Client: What surface does the binder cover on this TfoX C-terminal domain-containing protein from Pseudomonadota?

The target sequence: MAAENGRLFPGIGPKSGEMLRAAGITSLPQFRELGSVRAYVMVKRAARENPSLNFKPSLNFLWGLEGLLTGEHWRDIAKNERTSLLLALEEAERNRSSS

The starting minibinder: QLSERERRRQERISARIRAKLRRYERDPEMQRIIREVLRENGPGSFKSDEGLFEAMAEFRQRREAFGDLFDSQ

The predicted pose of the binder on its target:
Amino acid sequence: MAAENGRLFPGIGPKSGEMLRAAGITSLPQFRELGSVRAYVMVKRAARENPSLNFKPSLNFLWGLEGLLTGEHWRDIAKNERTSLLLALEEAERNRSSS
Amino acid sequence: QLSERERRRQERISARIRAKLRRYERDPEMQRIIREVLRENGPGSFKSDEGLFEAMAEFRQRREAFGDLFDSQ
């Protein structure tokens, strides 16, 4: 199909779109279903499993993913949703690694 | 009603964070992370449980992103 994966995720840079694809997230409906936290965890796992991708997702990446879903600016996400997103992230990583 | 619902949501989030911090106090690895976070940020840096939790989560994400920054087994 098209090599236009960056266009499927408008509002993020081409590297970020590439990383979502590398994590197995290839459409906006799929991304919406997963949510920002699960997508972020999947990208972190993909980057760890394939170091040649040379991508170290920061929390700014998480804020951007949530902003993509809500339409809010990532700076507002980082200020207003930081606590709830970090709590969800901690729980997602605990359930997958230390259950 | 809406403000009451939002207040209850925030209270539940705070309660979950407090419970996690109490468990972390009994976890040697988390105790190490708490010490490091307090050392990096200075005394009196955290006025709330939410602030400390966020700093710990941020530290853990930074550690994970850069591999074994403090894992010196």

Consultant: Mainly a helical face where the target's L86, L87 and L89 lie among R82, T83, E90 and E91, with K44, R48 and L59 alongside. The binder meets it with helices 1 and 3. All structures and outcomes here are computed predictions rather than measurements.

Client: The first round mutates the binder with I13F, E50D, E58K and E64K. What do the original residues do?

Consultant: I13 grazes the target's T83, S84 and L87, and E50 rests against T83. E58 touches L59 and pairs with R82, while E64 forms salt bridges with K44 and R48. The variant ranks far lower, with no reliable placement on the target. Lysines facing positive partners probably repel them, though no mutation is isolated.

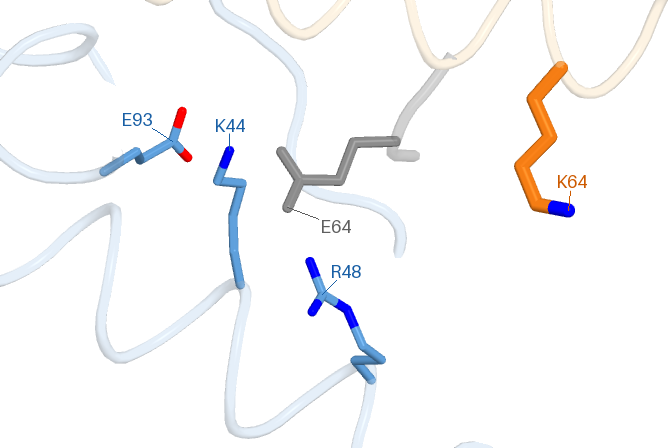
E64K overlaid on the earlier pose near target K44, R48 and E93, with the old side chain gray, the new orange and target residues blue. Each close-up shows one of several predicted models, with close polar atoms joined by dashes; only those that persist from model to model count as bonds in the text.

Client: What about E54V, where helix 3 touches the target's R82, T83 and L86 and hydrogen-bonds to T83?

Consultant: It ranks higher and becomes the running best. Valine keeps contact with T83 and L86, and the binder's E50 takes up hydrogen bonding to T83. A compact nonpolar group likely suits the neighboring leucine better than a charge does.

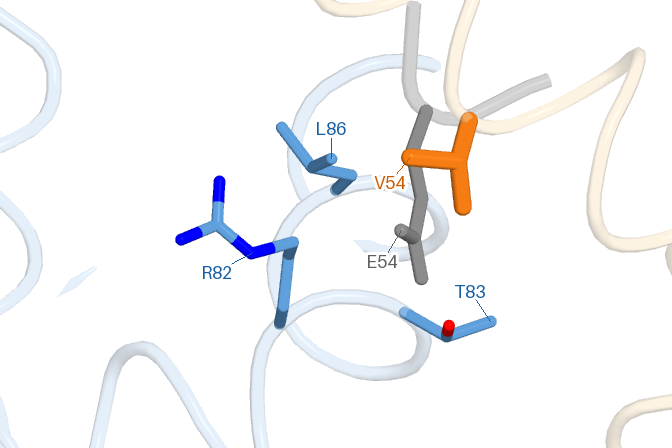
E54V beside target R82, T83 and L86.

Client: And A57M with Q61E?

Consultant: In helix 3, A57 touches the target's L86, while Q61 hydrogen-bonds to K44 and E93 and lies against L59 and L89. The pair ranks higher and is carried forward. Methionine extends across L86 to E90. E61 keeps the leucine contacts, gaining a salt bridge with K44 and a hydrogen bond to Y40, despite sitting near the negative E93. Fuller packing, charge pairing or both could be responsible.

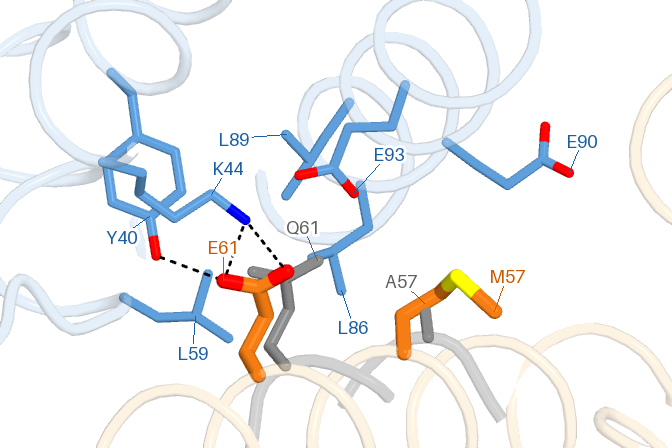
Q61E and A57M among target Y40, K44, L59, L86, L89, E90 and E93.

Client: How do E11A and K20A fare in helix 1?

Consultant: E11 has no lasting target contact, whereas K20 lies along L87 and makes salt bridges with E90 and E91. The ranking is about the same, so the running best stays. A20 only brushes E90. Perhaps those salt bridges add little, or new contacts from the binder's F53 and M57 compensate.

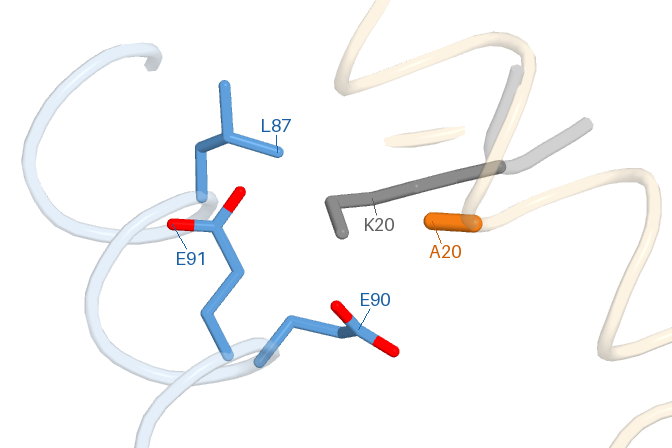
K20A near target L87, E90 and E91.

Client: What happens with I13V, E50R, V54I and E64M?

Consultant: I13 now touches the target's L87, E50 bonds to T83, V54 sits against R82, T83 and L86, and E64 pairs with K44 and R48. This combination ranks lower. V13 retains L87, but I54 loses T83, R50 hardly reaches it, and M64 cannot form salt bridges. The missing polar links are plausible causes.

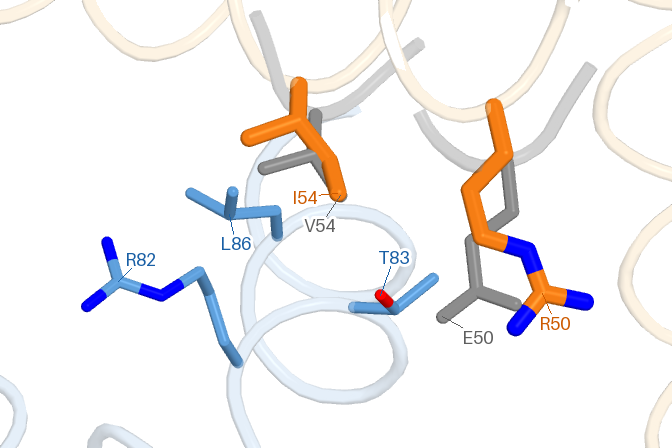
V54I and E50R by target R82, T83 and L86.

Client: Suppose I13K comes with E61W?

Consultant: I13 contacts the target's L87, and E61 engages Y40, K44, L59 and L89. The result ranks far lower. K13 shifts to T83. Tryptophan keeps Y40 and L59 and adds S58, but gives up L89 and the K44 salt bridge. Losing that bridge or the leucine contacts may explain the drop.

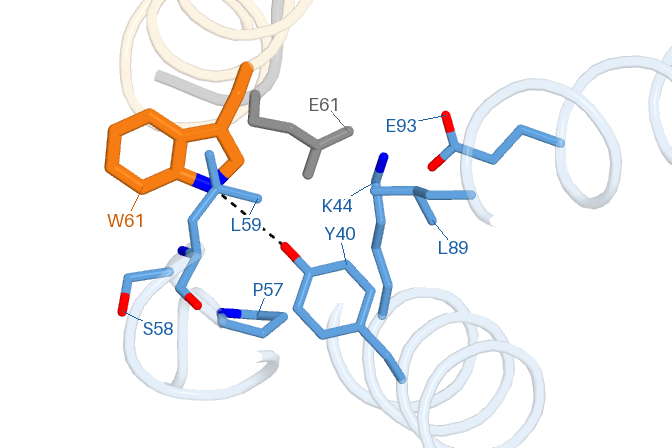
E61W amid target Y40, K44, P57, S58, L59, L89 and E93.

Client: What does F66E do in helix 3?

Consultant: F66 starts out against the target's K56, but has no regular contact in the running best. The ranking holds about level, and the mutation is not kept. Glutamate finds no partner either, which likely explains the indifference.

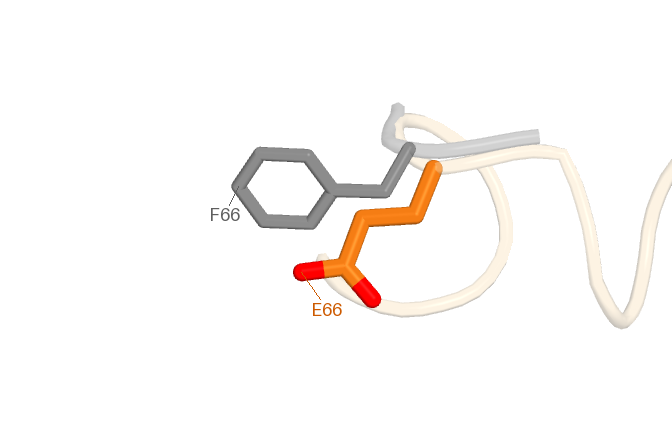
F66E, with no target residue close enough to draw.

Client: And E50Y, replacing the helix 3 glutamate that hydrogen-bonds to the target's T83?

Consultant: That ranks far lower. Tyrosine still touches T83, but the hydrogen bond is gone, and the binder's E64 loses packing against K44. A ring seems a poor substitute for the carboxylate here.

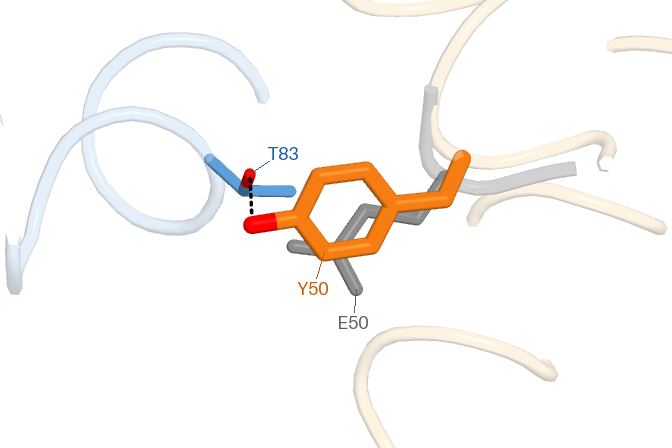
E50Y next to target T83.

Client: L69E changes a loop residue with no persistent target contact. What follows?

Consultant: It ranks much like the running best, which stands. E69 forms no stable contact either, and added packing by the binder's F53 and E61 brings no evident gain.

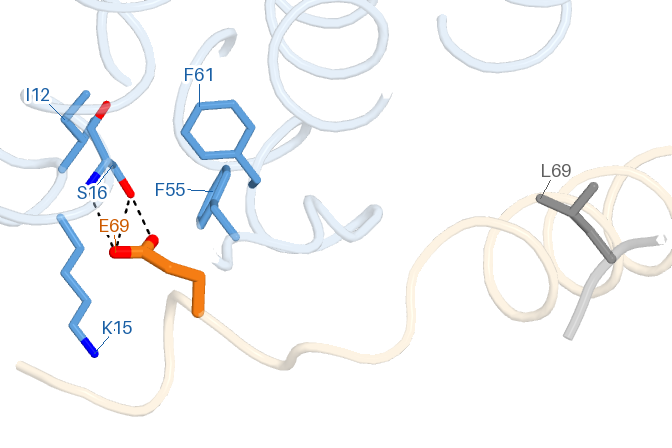
L69E, with the old binder overlaid on the new pose, near target I12, K15, S16, F55 and F61.

Client: What about E50W, again at the hydrogen bond to the target's T83?

Consultant: Tryptophan ranks far lower. Like tyrosine, it leans on T83 without bonding to it, suggesting that more contact surface cannot replace this polar link.

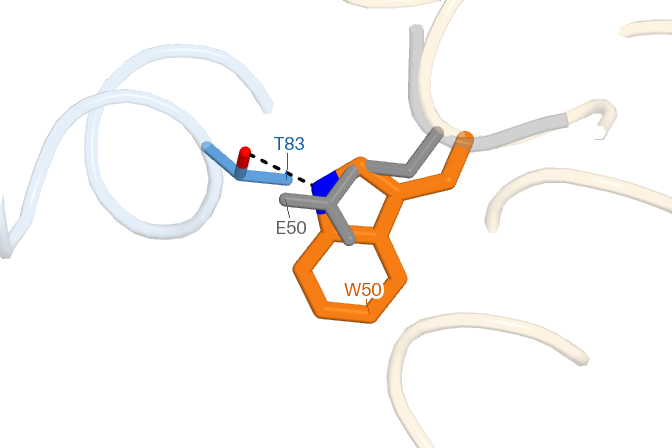
E50W next to target T83.

Client: How about R12E in helix 1 and S72P in the tail, where neither residue holds on to the target?

Consultant: The ranking is essentially unchanged, and neither is kept. Both replacements stay out of the interface, probably why even a charge reversal is tolerated.

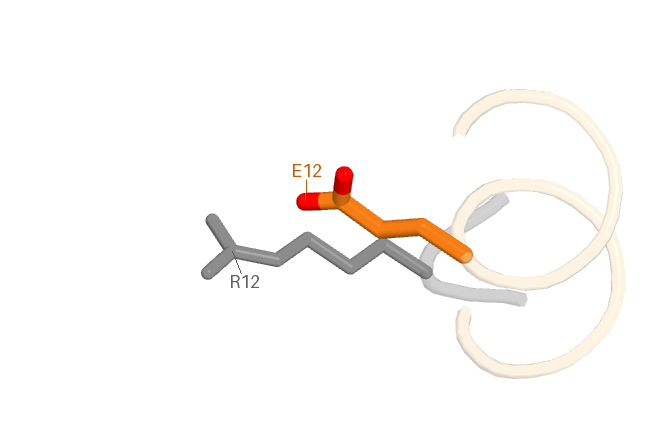
R12E, with no target residue within drawing range.

Client: What comes of E4M, S14N, I17V and A65L?

Consultant: In helix 1, E4 and S14 lack regular target contacts and I17 touches L87. In helix 3, A65 just skims the target's K56 and P57. The set ranks higher, so all four enter the running best. M4 and N14 remain unengaged, V17 keeps L87, and L65 settles against K56. The binder's I13 also gains contact with T83. Leucine meeting the hydrocarbon part of that lysine is a plausible benefit, but it is not tested alone.

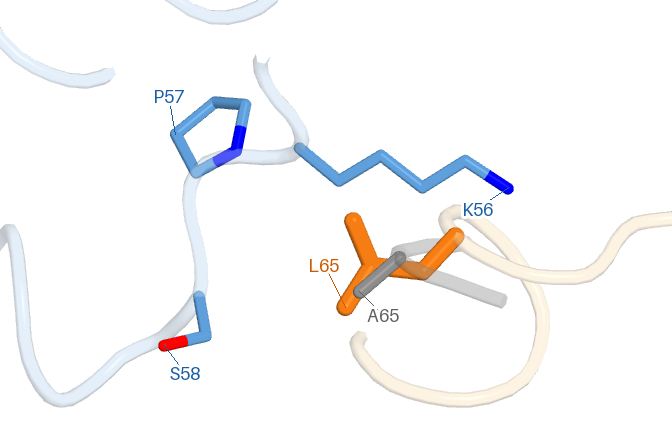
A65L beside target K56, P57 and S58.

Client: And Y24F together with S72P?

Consultant: Y24, in helix 1, hydrogen-bonds to the target's E90, while S72 has no partner. They rank about even with the running best and are left out. F24 rests against E90 and P72 stays free, so the tyrosine hydroxyl looks dispensable.

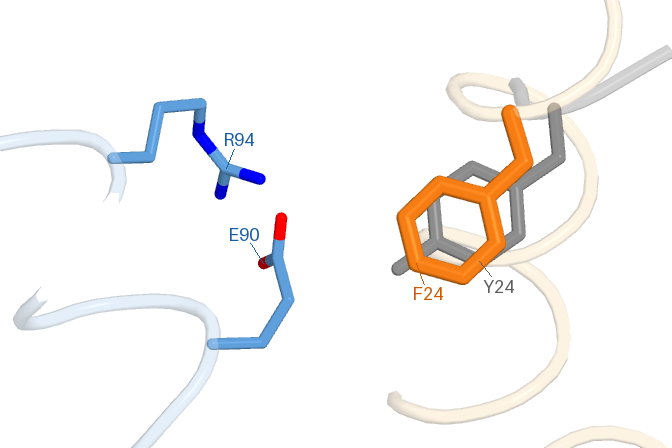
Y24F near target E90 and R94.

Client: How does E50Y fare on this newer running best, where E50 still bonds to the target's T83?

Consultant: Once more it ranks far lower. Tyrosine touches T83 without a hydrogen bond, and the binder's R9 loses its bond to S84. The repeat strengthens the case for glutamate.

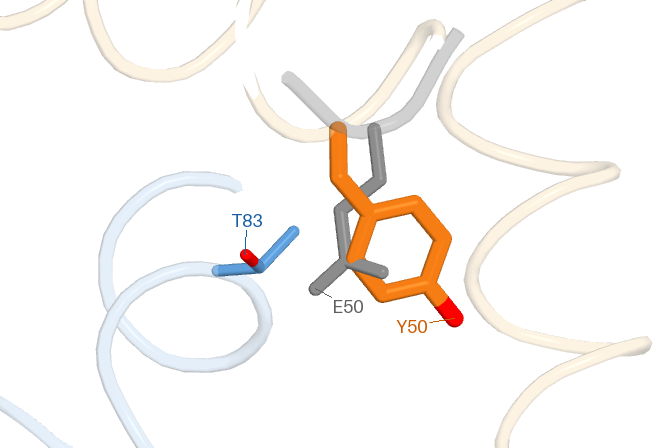
E50Y beside target T83.

Client: What about D71G, at a tail position with no consistent target contact?

Consultant: The ranking hardly moves, and the running best stays. Glycine makes no contact either, so the target apparently asks little of this position.

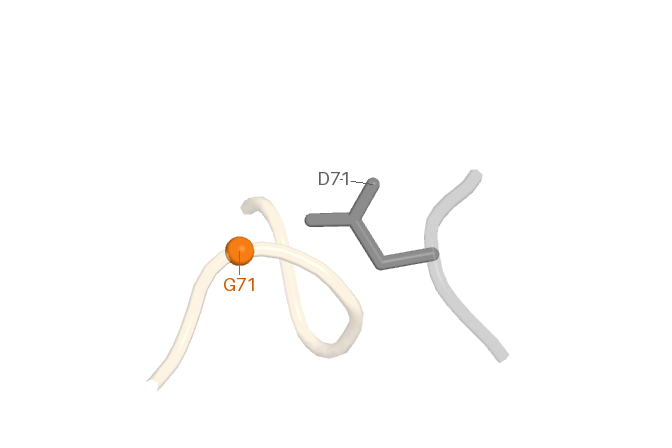
D71G, with the old binder overlaid on the new pose and no target residue near enough to draw.

Client: What happens with K20E, E50V, L65I and F66L?

Consultant: K20 touches the target's L87 and pairs with E90 and E91, E50 bonds to T83, L65 lies against K56, and F66 grazes it. Together they rank lower. E20 gains a salt bridge with R94 but faces the negative E90 and E91. V50 touches T83 without bonding, I65 adds S58, and L66 drifts clear. Since alanine is tolerated at binder position 20, repulsion or the lost T83 bond is a likelier cause than simply removing lysine.

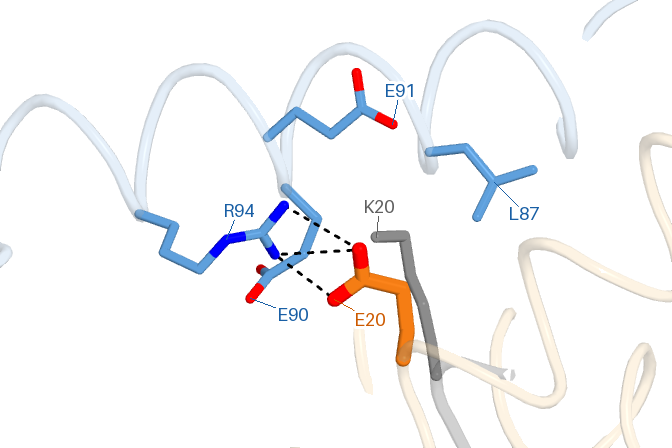
K20E among target L87, E90, E91 and R94.

Client: And R16K, K20I, Y24F and E50N?

Consultant: R16 and K20 both lie along the target's L87 and pair with E91. K20 and Y24 engage E90, and E50 bonds to T83. This variant ranks lower. K16 keeps only L87, I20 and F24 merely touch E90, and even the polar N50 makes no hydrogen bond to T83. Thinning the polar network probably hurts, though the blame cannot be divided.

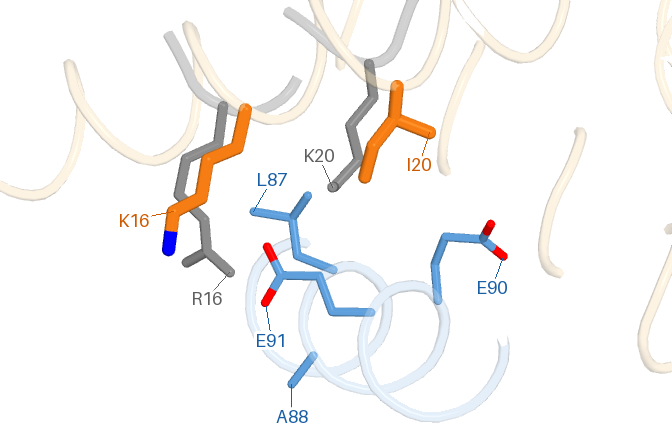
K20I and R16K near target L87, A88, E90 and E91.

Client: What about R23K, F53V, V54I and L65M?

Consultant: R23 sits against the target's R94, F53 covers T83, L86 and L87, V54 meets R82, T83 and L86, and L65 touches K56. The group ranks lower. K23 remains near the positive R94, and M65 spreads to K44 and P57. V53, however, loses steady contact and I54 loses L86. Uncovering the target's leucines is the likely cost.

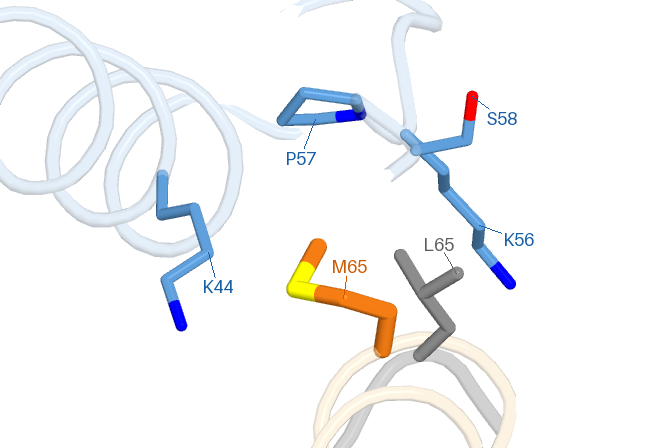
L65M among target K44, K56, P57 and S58.

Client: Which design comes out best overall?

Consultant: The one carrying E4M, S14N, I17V, E54V, A57M, Q61E and A65L. It ranks far higher than the start, with a confidently predicted interface, although real binding is unknown.

Its sequence: QLSMRERRRQERINARVRAKLRRYERDPEMQRIIREVLRENGPGSFKSDEGLFVAMMEFRERRELFGDLFDSQ

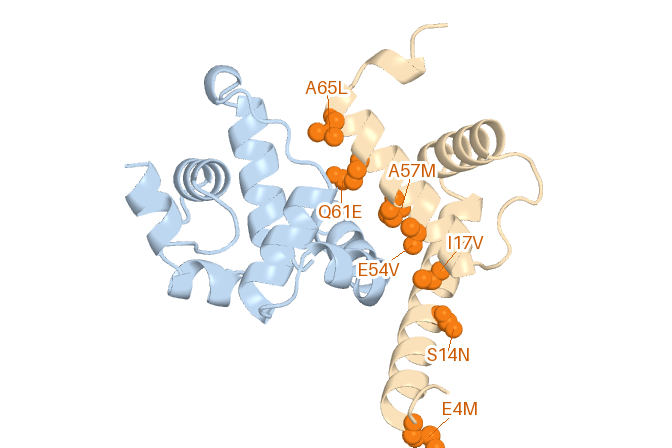
The final complex, with the target pale blue, the binder pale orange and side chains differing from the start as orange spheres.

Client: So what does this target want from a binder?

Consultant: The predictions favor nonpolar cover for the target's L86 and L87, supplied by the binder's large F53, compact V54, flexible M57 and V17. Around it they favor binder glutamates: E50 hydrogen-bonding to T83, E58 pairing with R82, E61 with K44, and E64 with K44 and R48. The binder's R16 and K20 complement the target's E91, and L65 meets K56. Support is clearest for V54 and E50, where single mutations isolate the effect, while the binder's K20, Y24 and tail appear more forgiving.

The predictions most clearly disfavor aromatic rings at binder position 50, and every replacement tried there belongs to a lower-ranking design. Evidence from combined mutations also argues against shrinking F53, putting lysine at 13 with tryptophan at 61, or facing the target's charges with like ones at binder positions 20, 58 and 64.